Nanobody recognition of a Streptomyces anti-sigma factor antagonist

The site on this Streptomyces anti-sigma factor antagonist posed a problem of mixed chemistry. Its largely helical surface set aliphatic side chains among hydroxyl groups and charges of both signs, so that a binder had to cover nonpolar surface without stranding the polar groups beside it. All structures and effects on binding described here were plausible estimates from computation, not measurements.

The target sequence was: MIQPRPLTVDHTSDRRGTLLTLCGELDYEATGCVQEALRHVRLSAGERLVLDLSAVTFCDSNGVTLLVGAHRTARAQDADLAVTGLLPPVAKVLRITGLDTVLAVYGTPEEAFADVP

The starting nanobody, of 125 residues, was: EVQLQASGGGFVQPGGSLRLSCAASGYIFSDYFIGWFRQAPGKEREFVSAISASSSGSTYYADSVKGRFTISRDNSKNTVYLQMNSLRAEDTATYYCAPAVLLDDKIINLEFGYWGQGTQVTVSS

Backbone model:
């Protein structure tokens, strides 16, 4: 039996907001880890929450719900959400759900923080 | 997790009416919507209408269907209805219902892998 590696989340502060670096699969098993990380996010108005998804290889409907929750976490603090480093499977999920019309998408966290209005 | 099943499609002449049903099983969070989406052959899926799962019952419609379609909810049957009046050839599509959320005034479909289980509506001129 192969045990899947749990999704990990690393938190980094930036002058323009918060960076969460995710590694693994964005699915039901990731729910507790992501929600816990989001509970610790502190943003000032106009800052940005950035999710680096460059090491995220899978996203299902539970993952979409977690991304919705992240967006709402940022909006509740008068900030916005950007995602970066989308691999093709995850980019497809965002496109078919319509999330790519709502979330700001960048190649890298540096680009996402440079574009904070 | 909520399970949604669309039904009630059929063949109808232009100007006719149909009522689609979306039966829900399981729990629906109050900040969710139940949305109707459609996909015609050779086209991308598009939003049609949505109704809030909250007690407010707020409704949203695509511009192409405003005034012709009415979305409603019967909580005793855990069912959402789409009343489609004044049907036109351009309404021909497979119709799907799915859980959705409202983000930045856009309805986001939460169920992206369920496109093979819709109900066909055909308006024949």
């Amino acid at each position: 039996m192969i045990q899947p590696r749990p999704l990990t989340v690393d938190h980094t502060s930036d002058r323009r907001g918060t960076l969460l670096t995710l590694c693994g699969e964005l699915d039901y098993e990731a729910t507790g880890c992501v929600q816990e990380a989001l509970r610790h996010v502190r943003l000032s108005a106009g800052e940005r929450l950035v999710l680096d998804l460059s090491a995220v290889t899978f996203c299902d409907s539970n993952g979409v719900t977690l991304l919705v929750g992240a967006h709402r976490t940022a909006r509740a603090q008068d900030a916005d959400l950007a995602v970066t480093g989308l691999l093709p499977p995850v980019a497809k999920v965002l496109r078919i759900t319509g999330l790519d019309t709502v979330l700001a998408v960048y190649g890298t966290p540096e680009e996402a923080f440079a574009d904070v209005p | 997790e909520v399970q949604l099943q669309a039904s009630g499609g059929g063949f109808v002449q232009p100007g006719g009416s149909l009522r689609l049903s979306c039966a829900a099983s399981g729990y629906i969070f109050s900040d969710y919507f139940i949305g109707w989406f459609r996909q015609a052959p050779g086209k991308e899926r598009e939003f049609v209408s949505a109704i809030s799962a909250s007690s407010s019952g707020s409704t949203y419609y695509a511009d192409s269907v405003k005034g012709r379609f009415t979305i409603s909810r019967d909580n005793s049957k855990n069912t959402v209805y789409l009343q489609m009046n004044s049907l036109r050839a351009e309404d021909t599509a497979t119709y799907y219902c799915a859980p959705a959320v409202l983000l930045d005034d856009k309805i986001i479909n939460l169920e992206f892998g369920y496109w093979g289980q819709g109900t066909q509506v055909t308006v024949s001129s």

Residues were numbered sequentially along each chain, without an antibody numbering scheme. The nanobody initially engaged the target through CDR3, reaching from target D60 and S61 across a nonpolar patch around V64, V68 and T97 to H71 and R75. Each mutant was compared with the parent, the best design up to that point, and every edit was in the binder.

1. F112L raised predicted affinity. In CDR3, the phenylalanine had lain against target D60, S61, V64, V93, I96 and T97, whereas the smaller leucine touched only D60 and V93. The contacts did not explain the gain. This mutant became the parent.

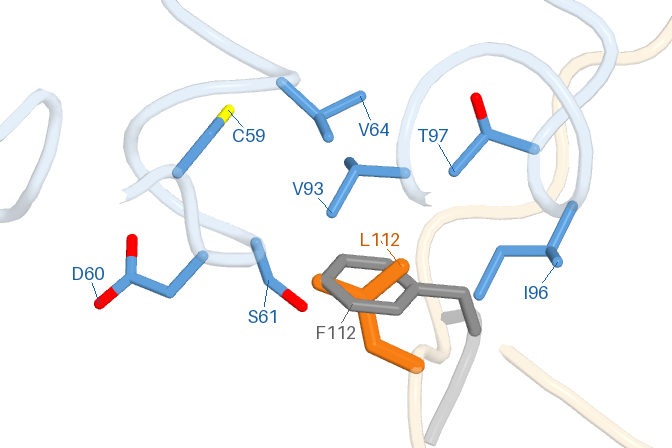
F112L beside target D60, V64 and V93, with the old side chain in gray, the new one in orange and target residues in blue. Dashes in these pictures mark polar contacts in a single prediction; the discussion ignores those that don't recur across predictions.

2. With L112Y, predicted affinity fell. Tyrosine kept the leucine's contacts, added target I96 and T97, and hydrogen-bonded to the backbone of C59. That bond may not have repaid the cost of taking a hydroxyl out of water, and leucine was retained.

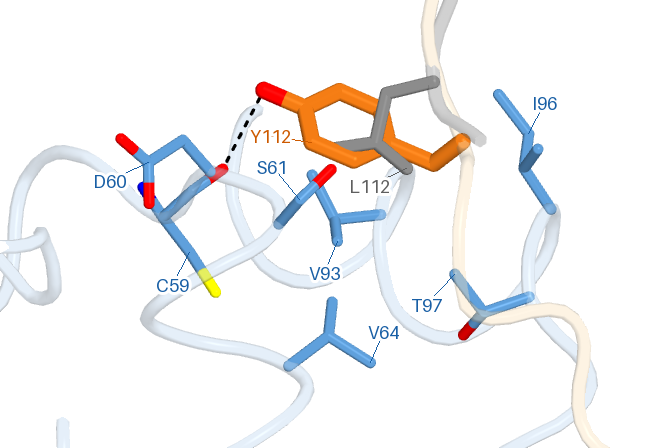
L112Y with target C59, I96 and T97.

3. L102I/L112F caused a large fall in predicted affinity and was discarded. Binder L102 in CDR3 had made a backbone hydrogen bond to target R72, but the mutant could not be placed reliably on the target. Because L112F merely restored the starting residue, L102I was the likely cause, perhaps because branching next to the backbone disturbed the loop.

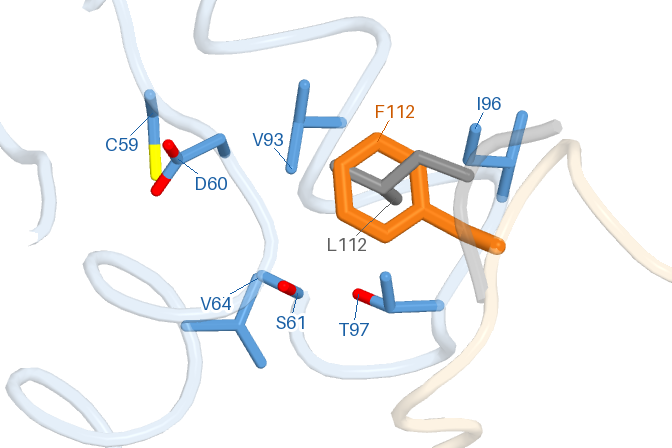
The L112F edit with target D60, V93 and I96.

4. L110I left predicted affinity essentially unchanged. The leucine's backbone had hydrogen-bonded to target S61, while isoleucine only grazed S61 and V64. Neither isomer appeared to make much use of its side chain, and the parent was kept.

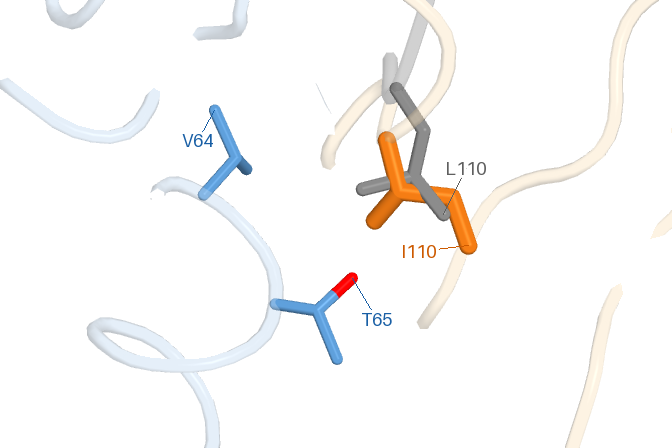
L110I near target V64 and T65.

5. Predicted affinity fell sharply with I107H, which was not retained. This CDR3 isoleucine had only brushed target T97, yet with histidine no dependable binding arrangement emerged. So light a contact could not account for the loss, suggesting a role in shaping the loop.

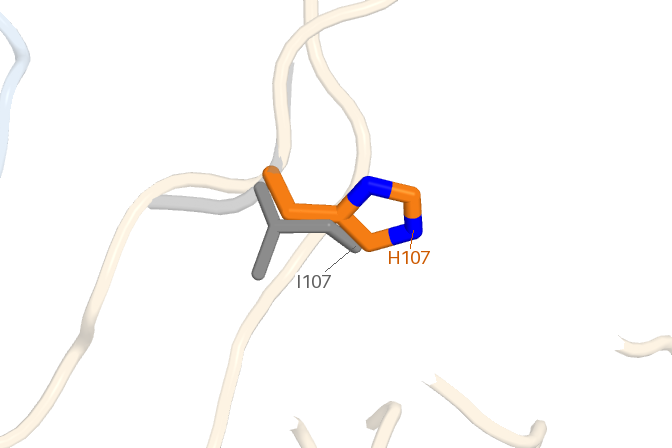
I107H, with no target residue near enough to be drawn.

6. I107V also lowered predicted affinity, though less severely. Valine, shorter by a methylene group, brushed target T97 just as isoleucine had. Both replacements were consistent with a need for isoleucine's particular shape within the binder, and it stayed.

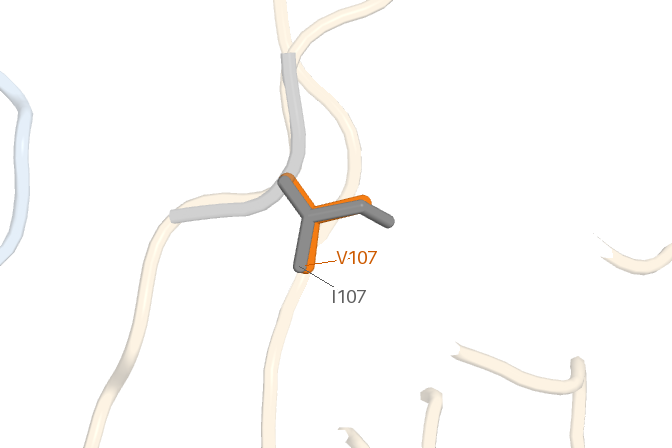
I107V, with no target residue within drawing distance.

7. L110M/G113D produced a rise in predicted affinity. Where leucine had offered a backbone bond to target S61, the longer, flexible methionine lay across V64, T65 and V68, a surface suited to a nonpolar chain. Further along CDR3, aspartate replaced a glycine that had no lasting contact and brought a negative charge near target D60. The methionine packing was the more obvious benefit, but neither edit was tested alone. Both were carried into the new parent.

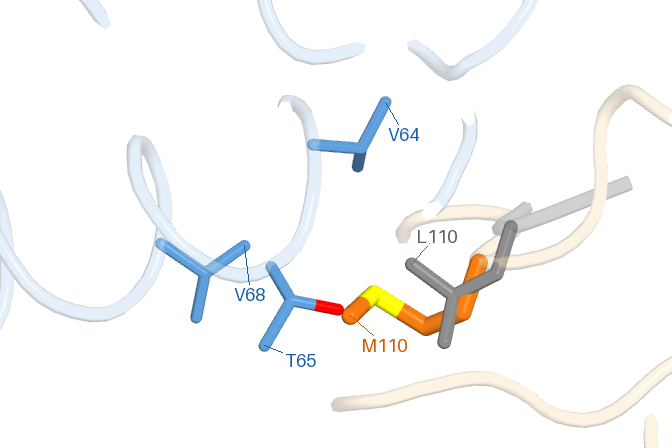
The L110M edit with target V64, T65 and V68.

8. D113E made no appreciable difference to predicted affinity. Aspartate had sat near the like charge of target D60, whereas glutamate made no persistent contact. Any relief of repulsion brought no net benefit, so aspartate remained.

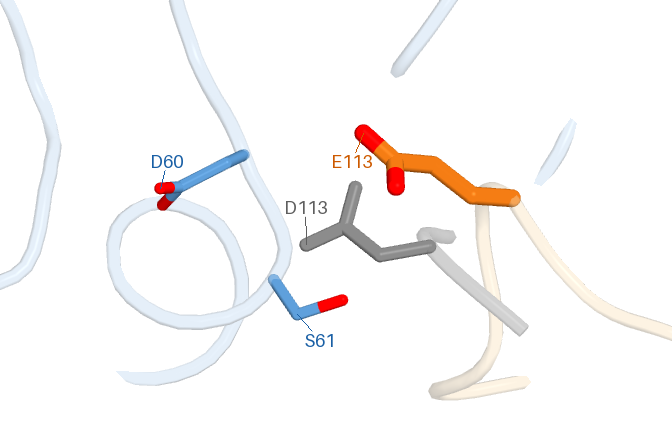
D113E near target D60 and S61.

9. L112F raised predicted affinity and gave the next parent. Leucine had by now been touching target D60, S61, V64, V93 and T97, with a backbone hydrogen bond to S61. Phenylalanine preserved all of these and reached I96, while binder D113 gained packing against S61 and a hydrogen bond to its backbone. The reversal of mutant 1 suggested that the ring's value depended on having M110, D113 or both nearby.

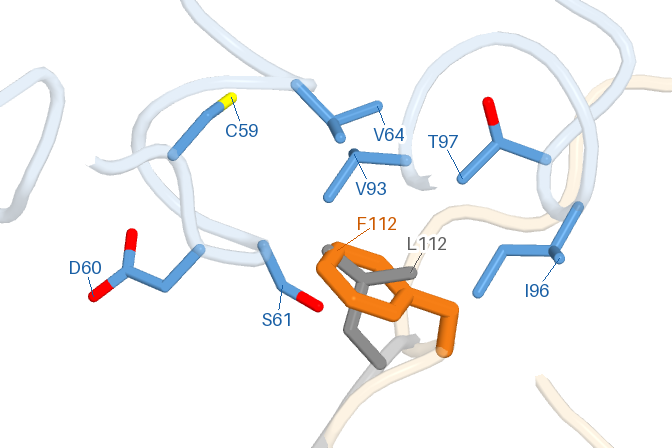
L112F with target S61, V64, V93 and I96.

10. A steep fall in predicted affinity followed L103I/D113S, and the parent stood. In CDR3, isoleucine still met target V68 and V102 but lost the leucine's contact with H71, and neighbouring binder D104 lost its hold on H71 and V102. Serine only skimmed target S61, to which aspartate had hydrogen-bonded. New contacts from binder I108 to target V102 and binder E111 to S61 evidently did not compensate. With both ends of the site disturbed, the loss could not be assigned to either edit.

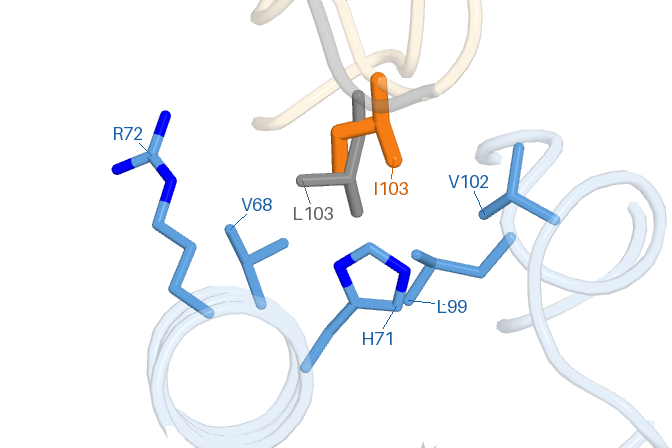
The L103I edit with target V68, H71 and V102.

11. Under F29S, predicted affinity held level. Neither phenylalanine nor serine at this CDR1 position made sustained contact with the target, which probably explained why so large a chemical change mattered so little. It was not adopted.

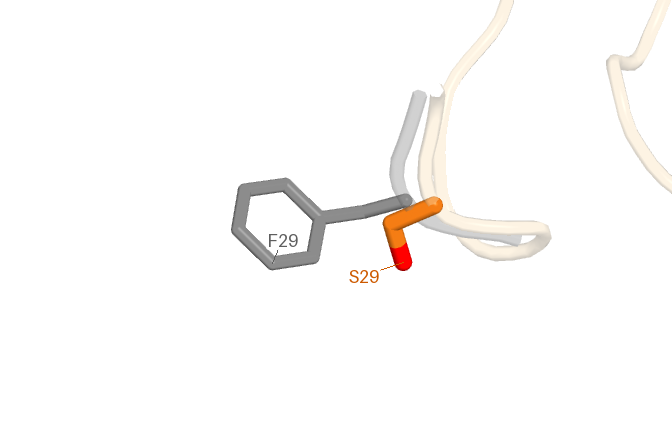
F29S, with no target residue close enough to show.

12. F112E lowered predicted affinity and was set aside. Glutamate touched target D60, S61 and V93 and hydrogen-bonded to the S61 backbone, but gave up the ring's packing on V64, I96 and T97. Binder M110 and D113 each lost a hydrogen bond to S61 as well. A carboxylate was presumably ill suited to a largely nonpolar pocket bordered by an acid.

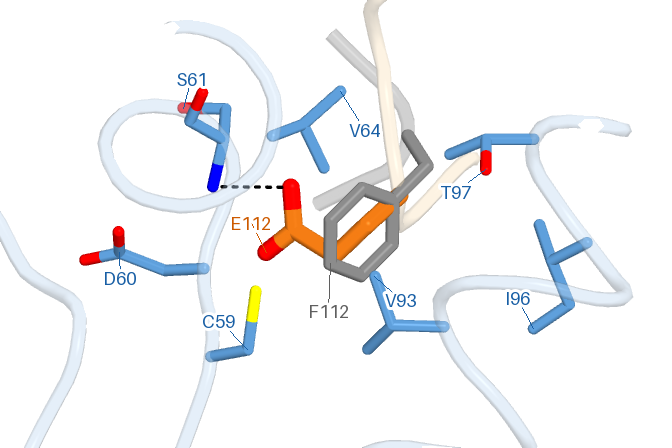
F112E with target D60, S61, V64 and V93.

13. I108A brought a large fall in predicted affinity. The CDR3 isoleucine had covered target T97, G98 and L99, whereas alanine reached only L99. A methyl group probably left too much of this surface unfilled, and isoleucine was kept.

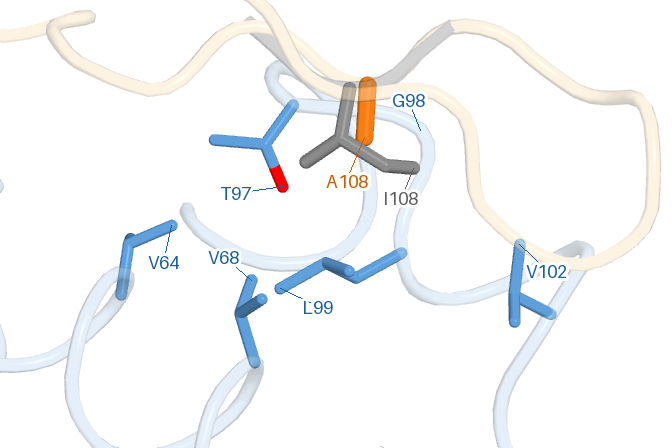
I108A with target T97, G98 and L99.

14. Predicted affinity fell with F29S/I108V, which was not carried forward. Position 29 again stayed clear of the target, while valine kept target T97 and L99 but lost G98. Since F29S alone had been neutral, I108V was probably responsible. The order of isoleucine, then valine, then alanine suggested that nonpolar bulk mattered here.

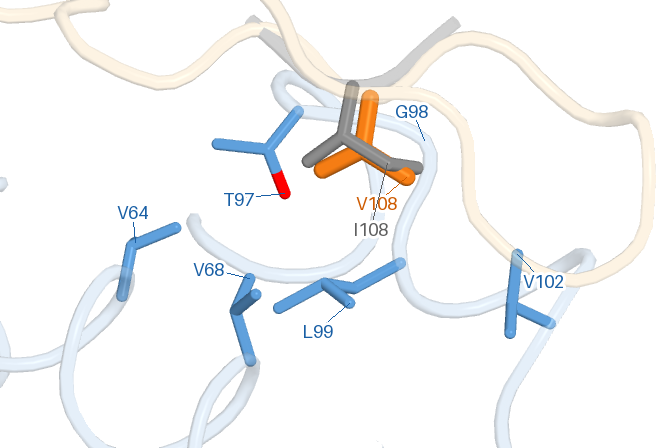
The I108V edit with target T97, G98 and L99.

15. D113E, applied to the parent bearing F112, lowered predicted affinity. Glutamate kept the hydrogen bonds to target S61 but exchanged packing on S61 for packing on the negatively charged D60. The extra length, harmless in mutant 8, may have become a liability once this position was engaged with S61. Aspartate was retained.

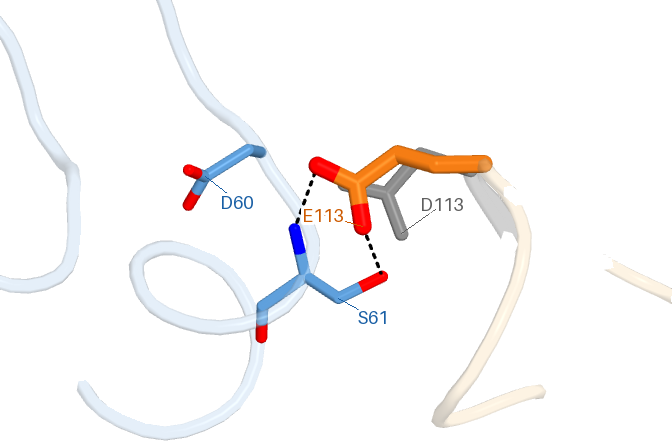
D113E beside target D60 and S61.

16. V101I/F112L led to a fall in predicted affinity and was dropped. In CDR3, isoleucine rested on target V68 as valine had. Leucine lost packing on target S61 and I96, and binder D113 lost its hydrogen bonds and packing with S61. This largely undid the changes seen in mutant 9, so F112L could have explained the fall, leaving the effect of V101I unresolved.

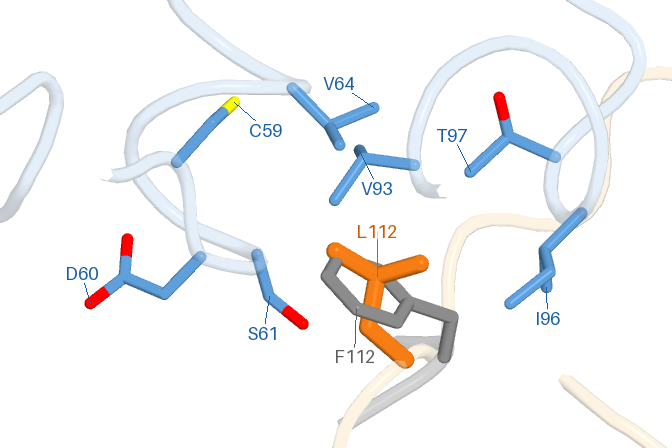
The F112L edit with target S61, V64, V93 and I96.

17. With D104N, predicted affinity fell. The CDR3 aspartate had formed a salt bridge with target R75 and a hydrogen bond to H71, but the neutral amide kept only the packing on target V102. Binder L103 also lost H71, and a new salt bridge between binder D31 and target R72 did not make up the deficit. The charge at position 104 appeared to anchor this end of the loop, and aspartate stayed.

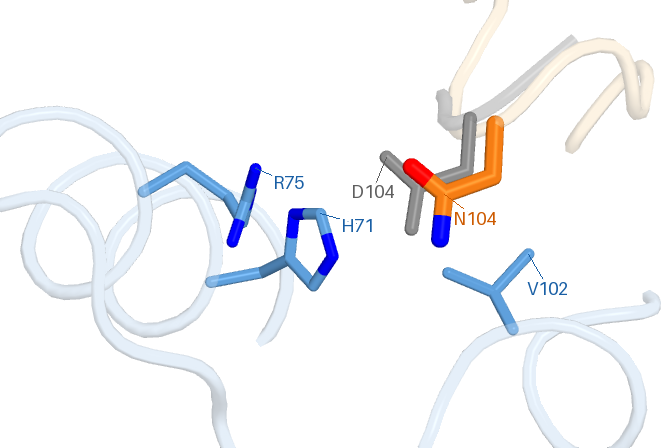
D104N with target H71, R75 and V102.

The best design overall was mutant 9, which differed from the start only by L110M/G113D, position 112 having returned to phenylalanine. Its predicted affinity was far above that of the starting nanobody, although the modelled interface carried only moderate confidence.

Its sequence was: EVQLQASGGGFVQPGGSLRLSCAASGYIFSDYFIGWFRQAPGKEREFVSAISASSSGSTYYADSVKGRFTISRDNSKNTVYLQMNSLRAEDTATYYCAPAVLLDDKIINMEFDYWGQGTQVTVSS

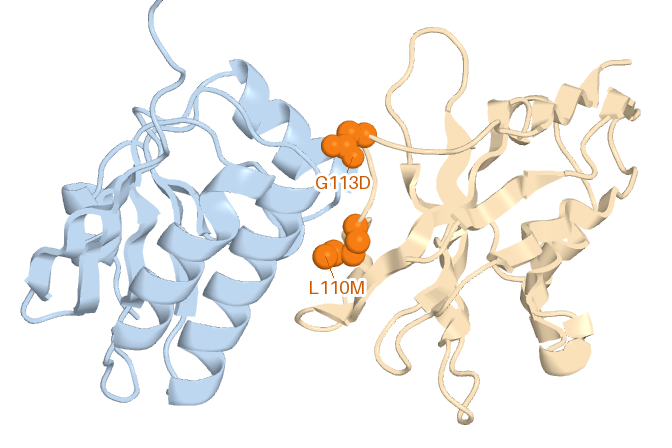
The final complex, with the target in pale blue, the binder in pale orange and side chains differing from the start as orange spheres.

Taken together, the predictions favored a CDR3 with a nonpolar centre and an aspartate at either side. The centre comprised isoleucine at 108 over target T97, G98 and L99, methionine at 110 on T65 and V68, and phenylalanine at 112 against V64, V93 and I96, the last preferred to leucine only alongside M110 and D113. At the edges, binder D104 paired with target H71 and R75, and binder D113 hydrogen-bonded to S61 despite the nearby D60. Binder V101 and L103 also covered target V68, while a backbone bond from N109 to target T97 and a salt bridge from framework E44 to target R95 were present but untested.

The predictions also favored keeping binder L102 and I107, possibly for loop shape. They weighed against shortening the side chain at 108, removing the charge at 104, placing tyrosine or glutamate at 112, lengthening the acid at 113 once it engaged S61, and combining L103I with D113S.